Predicted effects of side-chain replacements in a nanobody facing the active-site surface of NrdH-redoxin

The surface covered by the binder is the active-site face of NrdH-redoxin from Bacillales, a small protein that passes electrons through a pair of cysteines. The covered patch is built mostly from loops, with helices alongside that supply acidic side chains. The sequence used here may be one domain of the full protein.

Target, NrdH-redoxin: MKPSVKIYTISTCSDCHQAKRYFKEHQIDFIEYNCEDNPEYAEEVLRLTGMQTVPTIVIDDQVFVGFADNFKEITALLG

The binder is a nanobody, a single antibody domain that meets its target through three loops, CDR1 to CDR3. Residues are numbered sequentially along each chain, not by an antibody scheme.

Starting nanobody: QVQLQESGGGLVQPGGSLRLSCAASGLISSTDTIGWFRQAPGKEREFVAMISWRTGRTDYADSVKGRFTISRDNGKNTVYLQMDSLKPEDTAVYYCAAVKFLHSNSRSDSYWDSWGQGTQVTVSS

Structure prediction before any mutation:
């Protein structure tokens, strides 16, 4: 089964862009929640992580703060 | 826009304590994290500690863990830095800063949006 992938972003976040580029290049379906579009998205990041940090990536029931720092674990889950 | 004002700096002996305050005013809703940075003479400004305004979650630089405590009082829109067991190497100008979104793994001062004027802390025998 394909994992559920959600990413919380802002437009100026370079690590966010790196994550989305990886997902697209590896044909990983994902849902982007740009926190600039709806304040409820930023509220969810706070609930999930305790801080308003981007990117926040949710794969099924696992929450990752940052893409580059979690690259090995994220790609192992998606691979 | 949020405006930040530091207070509580001063001269203290090694092993002593100080409590810094960072009072926030203006558009406080434009920020979610308050932090402290410091700059010693001739050195780059470095991260000290931060706290989420909304959740109270904290993070600290390794050099101050166990000696400094950051806290908040949302009723007064104020963040505090309790500095215990002070050492001469803690001598610096301490700055309060604010940001809405933290970029992951960044403790760089270049990501922070608003800054106070600074308050001097001097630890000397």
């Amino acid at each position: 089964m394909k994992p559920s992938v959600k990413i919380y972003t802002i437009s100026t976040c370079s690590d966010c862009h790196q994550a989305k580029r990886y997902f697209k290049e590896h044909q990983i379906d994902f849902i982007e929640y740009n926190c600039e579009d709806n304040p409820e998205y930023a509220e969810e990041v706070l609930r999930l992580t305790g801080m308003q940090t981007v990117p926040t990536i949710v794969i099924d029931d696992q929450v990752f703060v940052g893409f580059a720092d979690n690259f090995k674990e994220i790609t192992a889950l998606l691979g | 826009q949020v405006q930040l004002q530091e207070s509580g700096g001063g001269l203290v002996q090694p092993g002593g304590s100080l409590r810094l305050s960072c009072a926030a005013s203006g558009l406080i809703s434009s920020t979610d994290t308050i932090g402290w940075f410091r700059q010693a003479p001739g050195k780059e400004r470095e991260f000290v500690a931060m706290i989420s305004w909304r959740t109270g979650r904290t993070d600290y630089a390794d050099s101050v863990k166990g000696r400094f405590t950051i806290s908040r009082d949302n009723g007064k829109n104020t963040v505090y830095l309790q500095m215990d067991s002070l050492k001469p190497e803690d001598t610096a100008v301490y700055y309060c800063a604010a940001v809405k979104f933290l970029h992951s793994n960044s403790r760089s001062d270049s990501y922070w949006d608003s800054w106070g004027q600074g308050t001097q802390v001097t630890v000397s025998s």

All structures and effects described here are computed, with scores taken at the modelled interface, and none is a laboratory measurement.

In the starting model, CDR3 lies along the target segment Q52 to V54. Binder L102 pairs backbone to backbone with target Q52 and V54, and binder S104 does the same with V54. Binder F101 reaches a mostly nonpolar pocket formed by target I10, C35, A42, Q52 and V54, while H103 sits against the active-site cysteine C13. CDR2 covers the neighboring region: binder R54 forms a salt bridge with target E43, and binder T55 and R57 hydrogen-bond to the backbone of G50 and T49. From CDR1, binder D32 touches target Q52.

Variant 1 carries the replacement F101P, in CDR3. It is far inferior to the starting design by the score, so the start remains the best design so far. F101 fills the pocket lined by target I10, C35, A42, Q52 and V54. The model cannot place P101 there with confidence. A likely reason is that proline is smaller than phenylalanine and has no aromatic ring with which to fill the pocket.

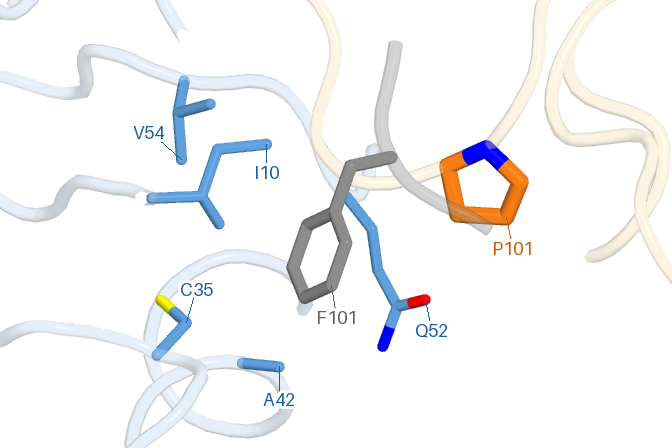
Close-up of F101P, with the old side chain in gray, the new one in orange and target residues I10, C35, A42, Q52 and V54 in blue. Throughout, dashed lines are the polar contacts of just the one model drawn; only those that persist from model to model count as bonds in the text.

Variant 2 carries the replacement S104Y, also in CDR3. It is level with the start by the score, and the best design so far does not change. S104 hydrogen-bonds to target D15 and pairs through its backbone with V54. Y104 keeps the backbone pairing but gives up the hydrogen bond to D15, resting instead against D15, G66 and D69. The wider contact of the larger side chain may offset the lost hydrogen bond.

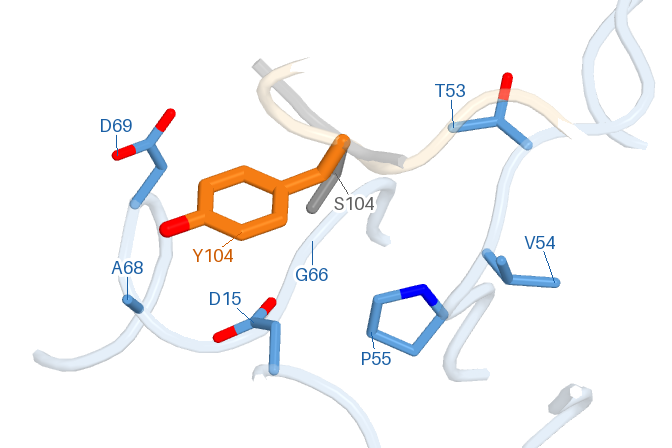
Close-up of S104Y, with target residues including D15, V54, G66 and D69.

Variant 3 combines two replacements, S52L in CDR2 and K100R in CDR3. It is inferior to the start by the score and is not carried forward. S52 only grazes target L46, G50 and M51, while K100 uses its backbone to hydrogen-bond with Q52. Neither new residue is confidently placed in the model. Because the two replacements come together, the loss cannot be assigned to either one.

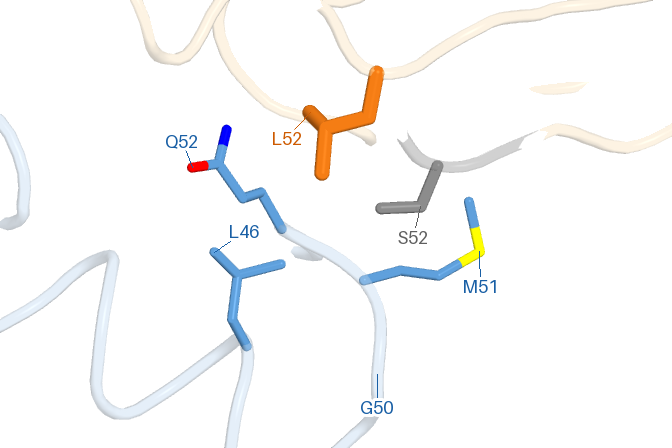
Close-up of S52L, with target residues L46, G50, M51 and Q52.

Variant 4 combines R57K in CDR2 with S104N in CDR3. It is far superior to the start by the score and becomes the best design so far. K57 reproduces the contacts of R57: a side-chain hydrogen bond to the backbone of target T49, and packing against G50 and M51. N104 keeps the hydrogen bond to D15 and the backbone pairing with V54, and it adds packing against D15 and G66. The backbone of L102 also gains a hydrogen bond to T53. The new side-chain contacts are at N104, but the pair was tried together, so the gain belongs to the combination.

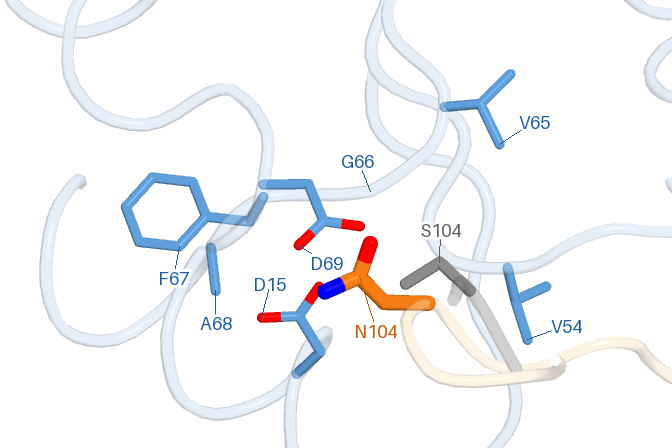
Close-up of S104N, with target residues including D15, V54 and G66.

Variant 5 starts from that K57/N104 design and combines D32T in CDR1 with K100Y in CDR3. It is far inferior by the score, and the K57/N104 design stays in place. Before the change, D32 packs against target Q52 and the backbone of K100 hydrogen-bonds to the same residue. Afterwards, neither T32 nor Y100 has a reliable position in the model. Both contacts with Q52 are therefore in doubt at once, and the variant does not show which replacement matters more.

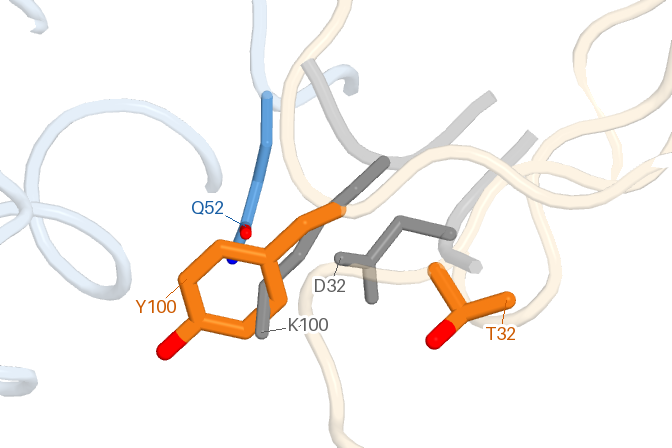
Close-up of D32T and K100Y, with target residue Q52.

Variant 6 combines R54L and D59E, both in CDR2. It is far inferior to the best design so far by the score, and neither replacement is kept. R54 pairs its positive charge with target E43 and packs against L46. L54 has no charge to offer E43 and makes only slight contact with L46. E59 gains packing against M51, where D59 had only grazed it, and binder T31 picks up contacts with L46 and Q52. These additions do not make up for the losses, among which the missing salt bridge is a plausible contributor, although the two replacements are not separated here.

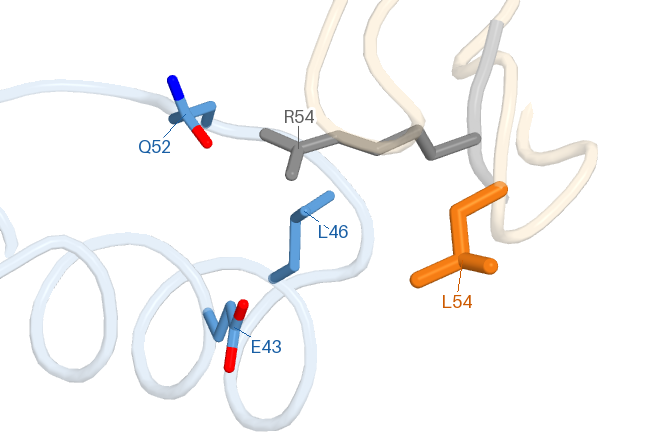
Close-up of R54L, with target residues E43, L46 and Q52.

Variant 7 carries the single replacement D32S, in CDR1. By the score it matches the best design so far, which stays as it was. S32 packs against target Q52 just as D32 does, so the negative charge does not appear to be needed for this contact. Elsewhere, binder S52 gains a hydrogen bond to the backbone of G50, while the backbone of L102 loses its hydrogen bond to T53.

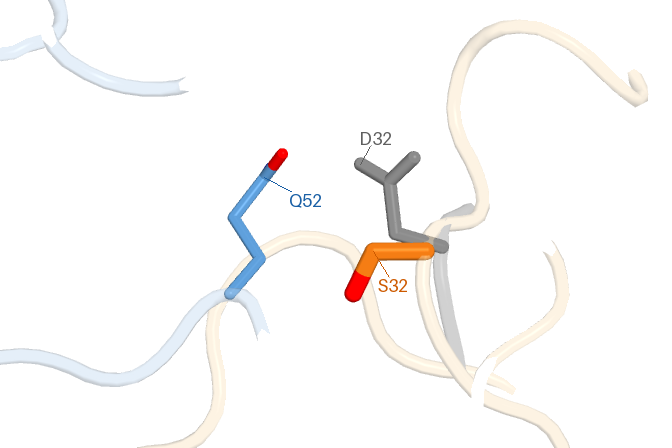
Close-up of D32S, with target residue Q52.

Variant 8 combines S52Y and D59F, both in CDR2. It is far inferior by the score, and the best design so far is unchanged. The original residues touch the target only lightly: S52 at L46, G50 and M51, and D59 at M51. The model gives no dependable position for Y52 or F59. Both new side chains are much larger than the old ones, and crowding is a possible cause, though the contacts do not prove it or show which residue is responsible.

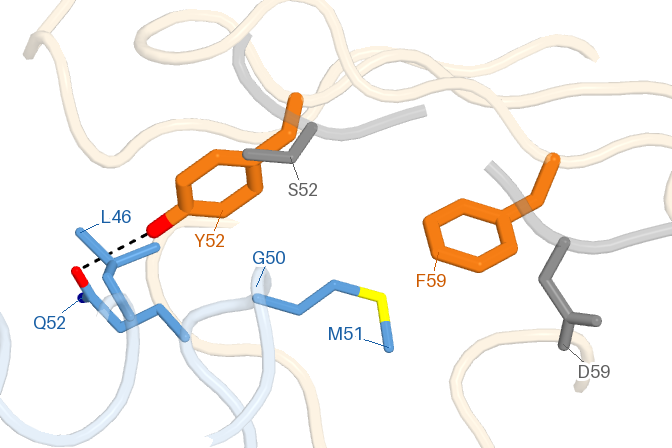
Close-up of S52Y and D59F, with target residues L46, G50, M51 and Q52.

Variant 9 carries the replacement I51V, in CDR2. It scores about the same as the best design so far, which is kept. Neither I51 nor V51 has a lasting contact with the target. The exchange also swaps one nonpolar side chain for a slightly smaller one, so a neutral result is unsurprising.

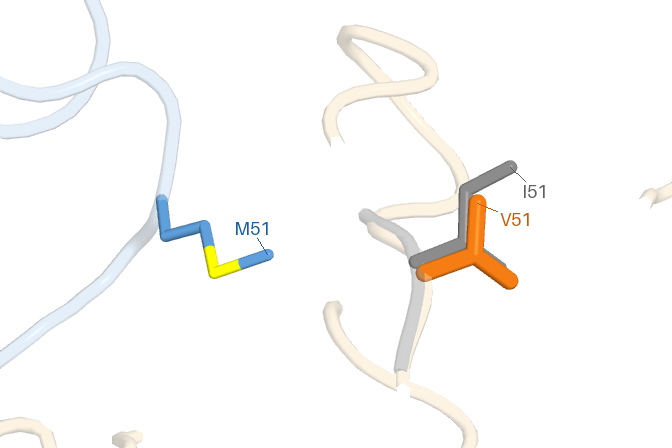
Close-up of I51V, with target residue M51.

Variant 10 combines R54Q in CDR2 with N104M in CDR3. It is inferior to the best design so far by the score, and neither replacement is carried forward. Q54 still packs against target L46 but no longer forms the salt bridge with E43. M104 packs against D15, A68 and D69, yet loses both the hydrogen bond to D15 and the backbone pairing with V54. Contacts from binder M50 to M51 and from the L102 backbone to T53 disappear as well. Polar and charged interactions are lost at both positions, so the decline cannot be divided between them.

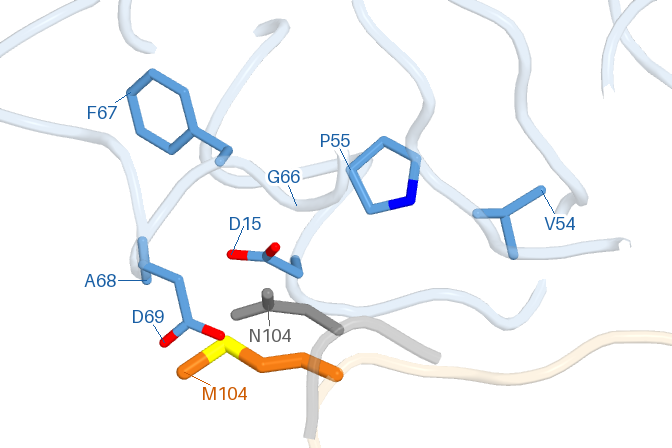
Close-up of N104M, with target residues including D15, V54, G66, A68 and D69.

Variant 11 carries the replacement S106G, in CDR3. It is superior by the score and becomes the best design so far, now with K57, N104 and G106. Neither S106 nor G106 makes a steady contact with the target. The one recorded gain is nearby, where the backbone of N104 forms a hydrogen bond to target T53. Any benefit is therefore probably indirect, and the contacts explain it only in part.

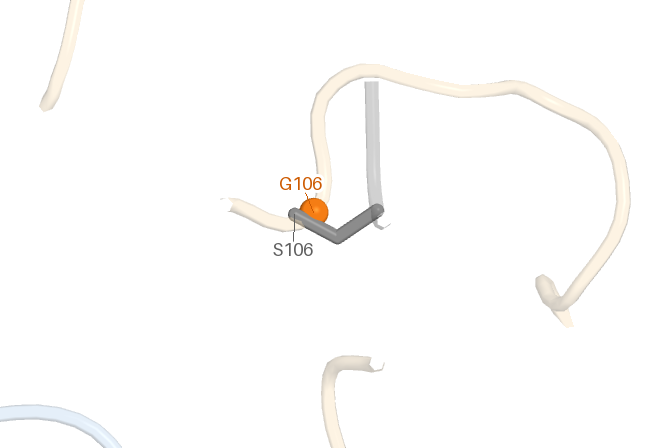
Close-up of S106G; no target residue is close enough to be drawn.

Variant 12 returns to the replacement D32S, this time with G106 present. It is superior by the score and becomes the best design so far. S32 again keeps the packing against target Q52. Binder Y111 gains a hydrogen bond to S14, and the L102 backbone loses its hydrogen bond to T53. The same replacement made no clear difference before G106 was introduced, so its value may depend on the surrounding design, and the direct contact at position 32 does not account for the gain.

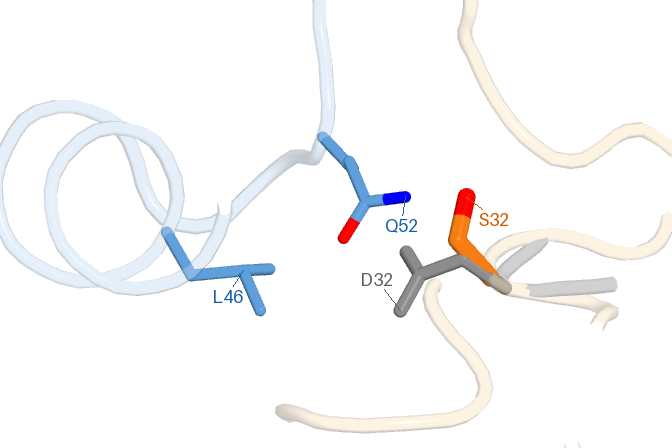
Close-up of D32S in the design containing G106, with target residues L46 and Q52.

Variant 13 carries the replacement K57F, in CDR2. It is inferior by the score, and K57 is retained. F57 still packs against target G50 and M51 but cannot make the side-chain hydrogen bond to the backbone of T49. The L102 backbone regains its hydrogen bond to T53, without rescuing the score. The likely cost is the loss of a polar group at position 57.

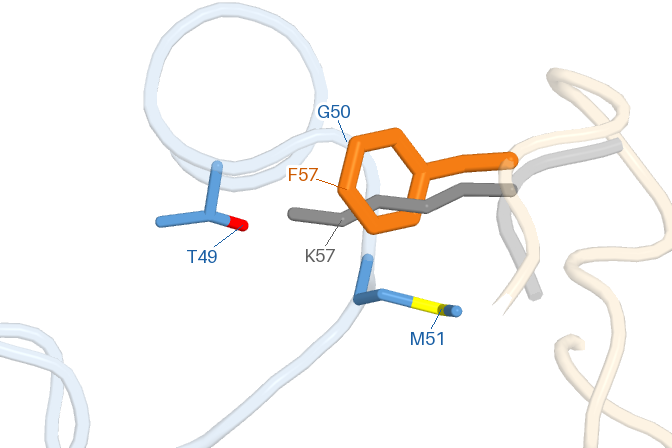
Close-up of K57F, with target residues T49, G50 and M51.

Variant 14 carries the replacement L102F, in CDR3. It is far inferior by the score, and the best design so far stands. L102 packs against target M51 and T53 while its backbone pairs with Q52 and V54. F102 cannot be positioned with confidence, which leaves all of these contacts uncertain. Both side chains are nonpolar, so the larger size of phenylalanine is the more likely problem.

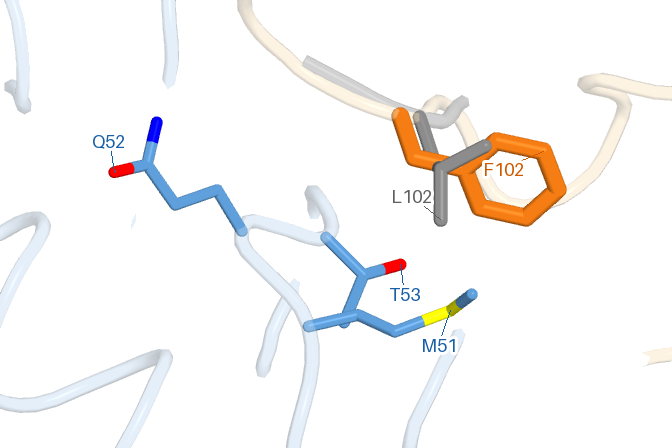
Close-up of L102F, with target residues M51, Q52 and T53.

Variant 15 carries the single replacement R54S, in CDR2. It is inferior by the score, and R54 stays. S54 loses the salt bridge with target E43 and makes only faint contact with L46. Binder T31 gains contacts with L46 and Q52, but S32 loses its packing against Q52 and the N104 backbone loses its hydrogen bond to T53. With no second replacement involved, this result supports a role for the positive charge at position 54.

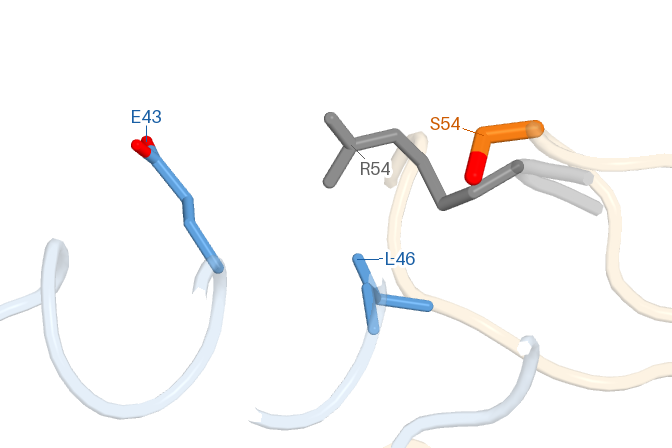
Close-up of R54S, with target residues E43 and L46.

Variant 16 carries the replacement T58M, in CDR2. It is level by the score, and the best design so far is kept. T58 and M58 alike brush only lightly against target M51, so the longer nonpolar side chain finds no real new contact. Elsewhere, the L102 backbone regains its hydrogen bond to T53 while the one between Y111 and S14 is lost.

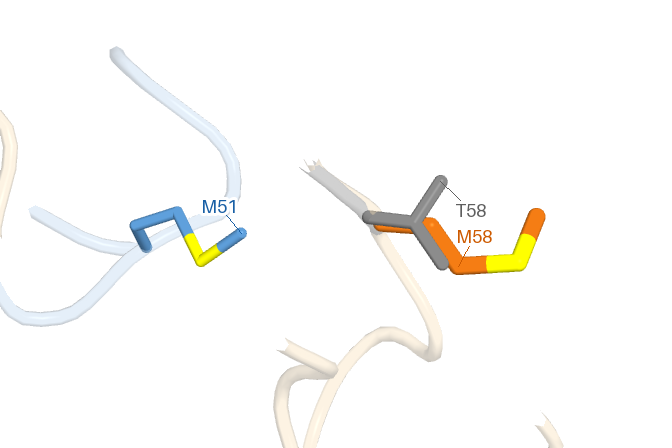
Close-up of T58M, with target residue M51.

The overall best is the design reached in variant 12, which differs from the start by D32S, R57K, S104N and S106G. It is far superior to the start by the score, and its interface is modelled with confidence. In this final model, N104 packs against target D15 and its backbone bonds to T53 and V54; the earlier side-chain hydrogen bond to D15 is no longer seen. Whether the design binds in reality is unknown.

Final nanobody: QVQLQESGGGLVQPGGSLRLSCAASGLISSTSTIGWFRQAPGKEREFVAMISWRTGKTDYADSVKGRFTISRDNGKNTVYLQMDSLKPEDTAVYYCAAVKFLHNNGRSDSYWDSWGQGTQVTVSS

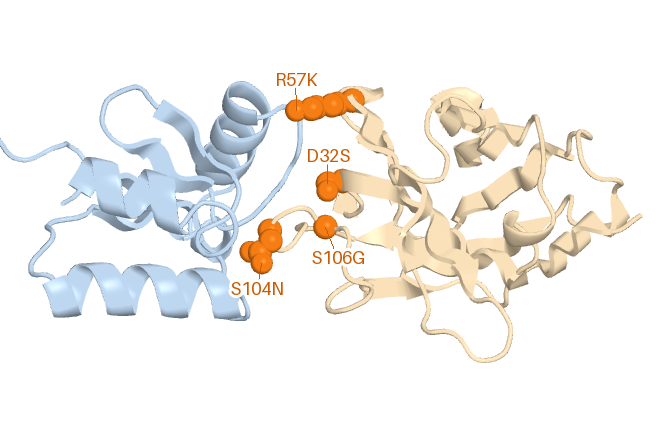
The whole final complex, with the target in pale blue, the binder in pale orange, and the side chains that differ from the start as orange spheres.

What this target wants from a binder, as far as the predictions show, is a CDR3 that lies along Q52 to V54 and a polar, positively charged CDR2 beside it. At position 101 they favor phenylalanine for the pocket around I10, C35, A42 and V54, and proline is a poor substitute. At 102 they favor leucine over the larger phenylalanine.

At position 54 the predictions favor arginine, which can pair with the acidic E43. Leucine, glutamine and serine all accompany lower scores, though only serine was tried alone. Position 57 calls for a side chain that can hydrogen-bond to the T49 backbone: arginine and lysine both do so, and phenylalanine does not. Position 104 suits a small polar residue near D15. Asparagine is present in the best design, but its gain arrived together with R57K; tyrosine merely equals serine, and methionine was tested only alongside the loss of R54.

Serine at position 32 is at least as good as aspartate, and glycine at 106 is favored despite touching nothing. Positions 51 and 58 tolerate the modest changes tried. Larger side chains at 52 are best avoided, with some doubt, since both attempts included a second replacement. The same doubt covers changes at 59 and 100. Finally, the hydrogen bond from the L102 backbone to T53 comes and goes without tracking the score, so a single extra contact is a weak guide to predicted quality.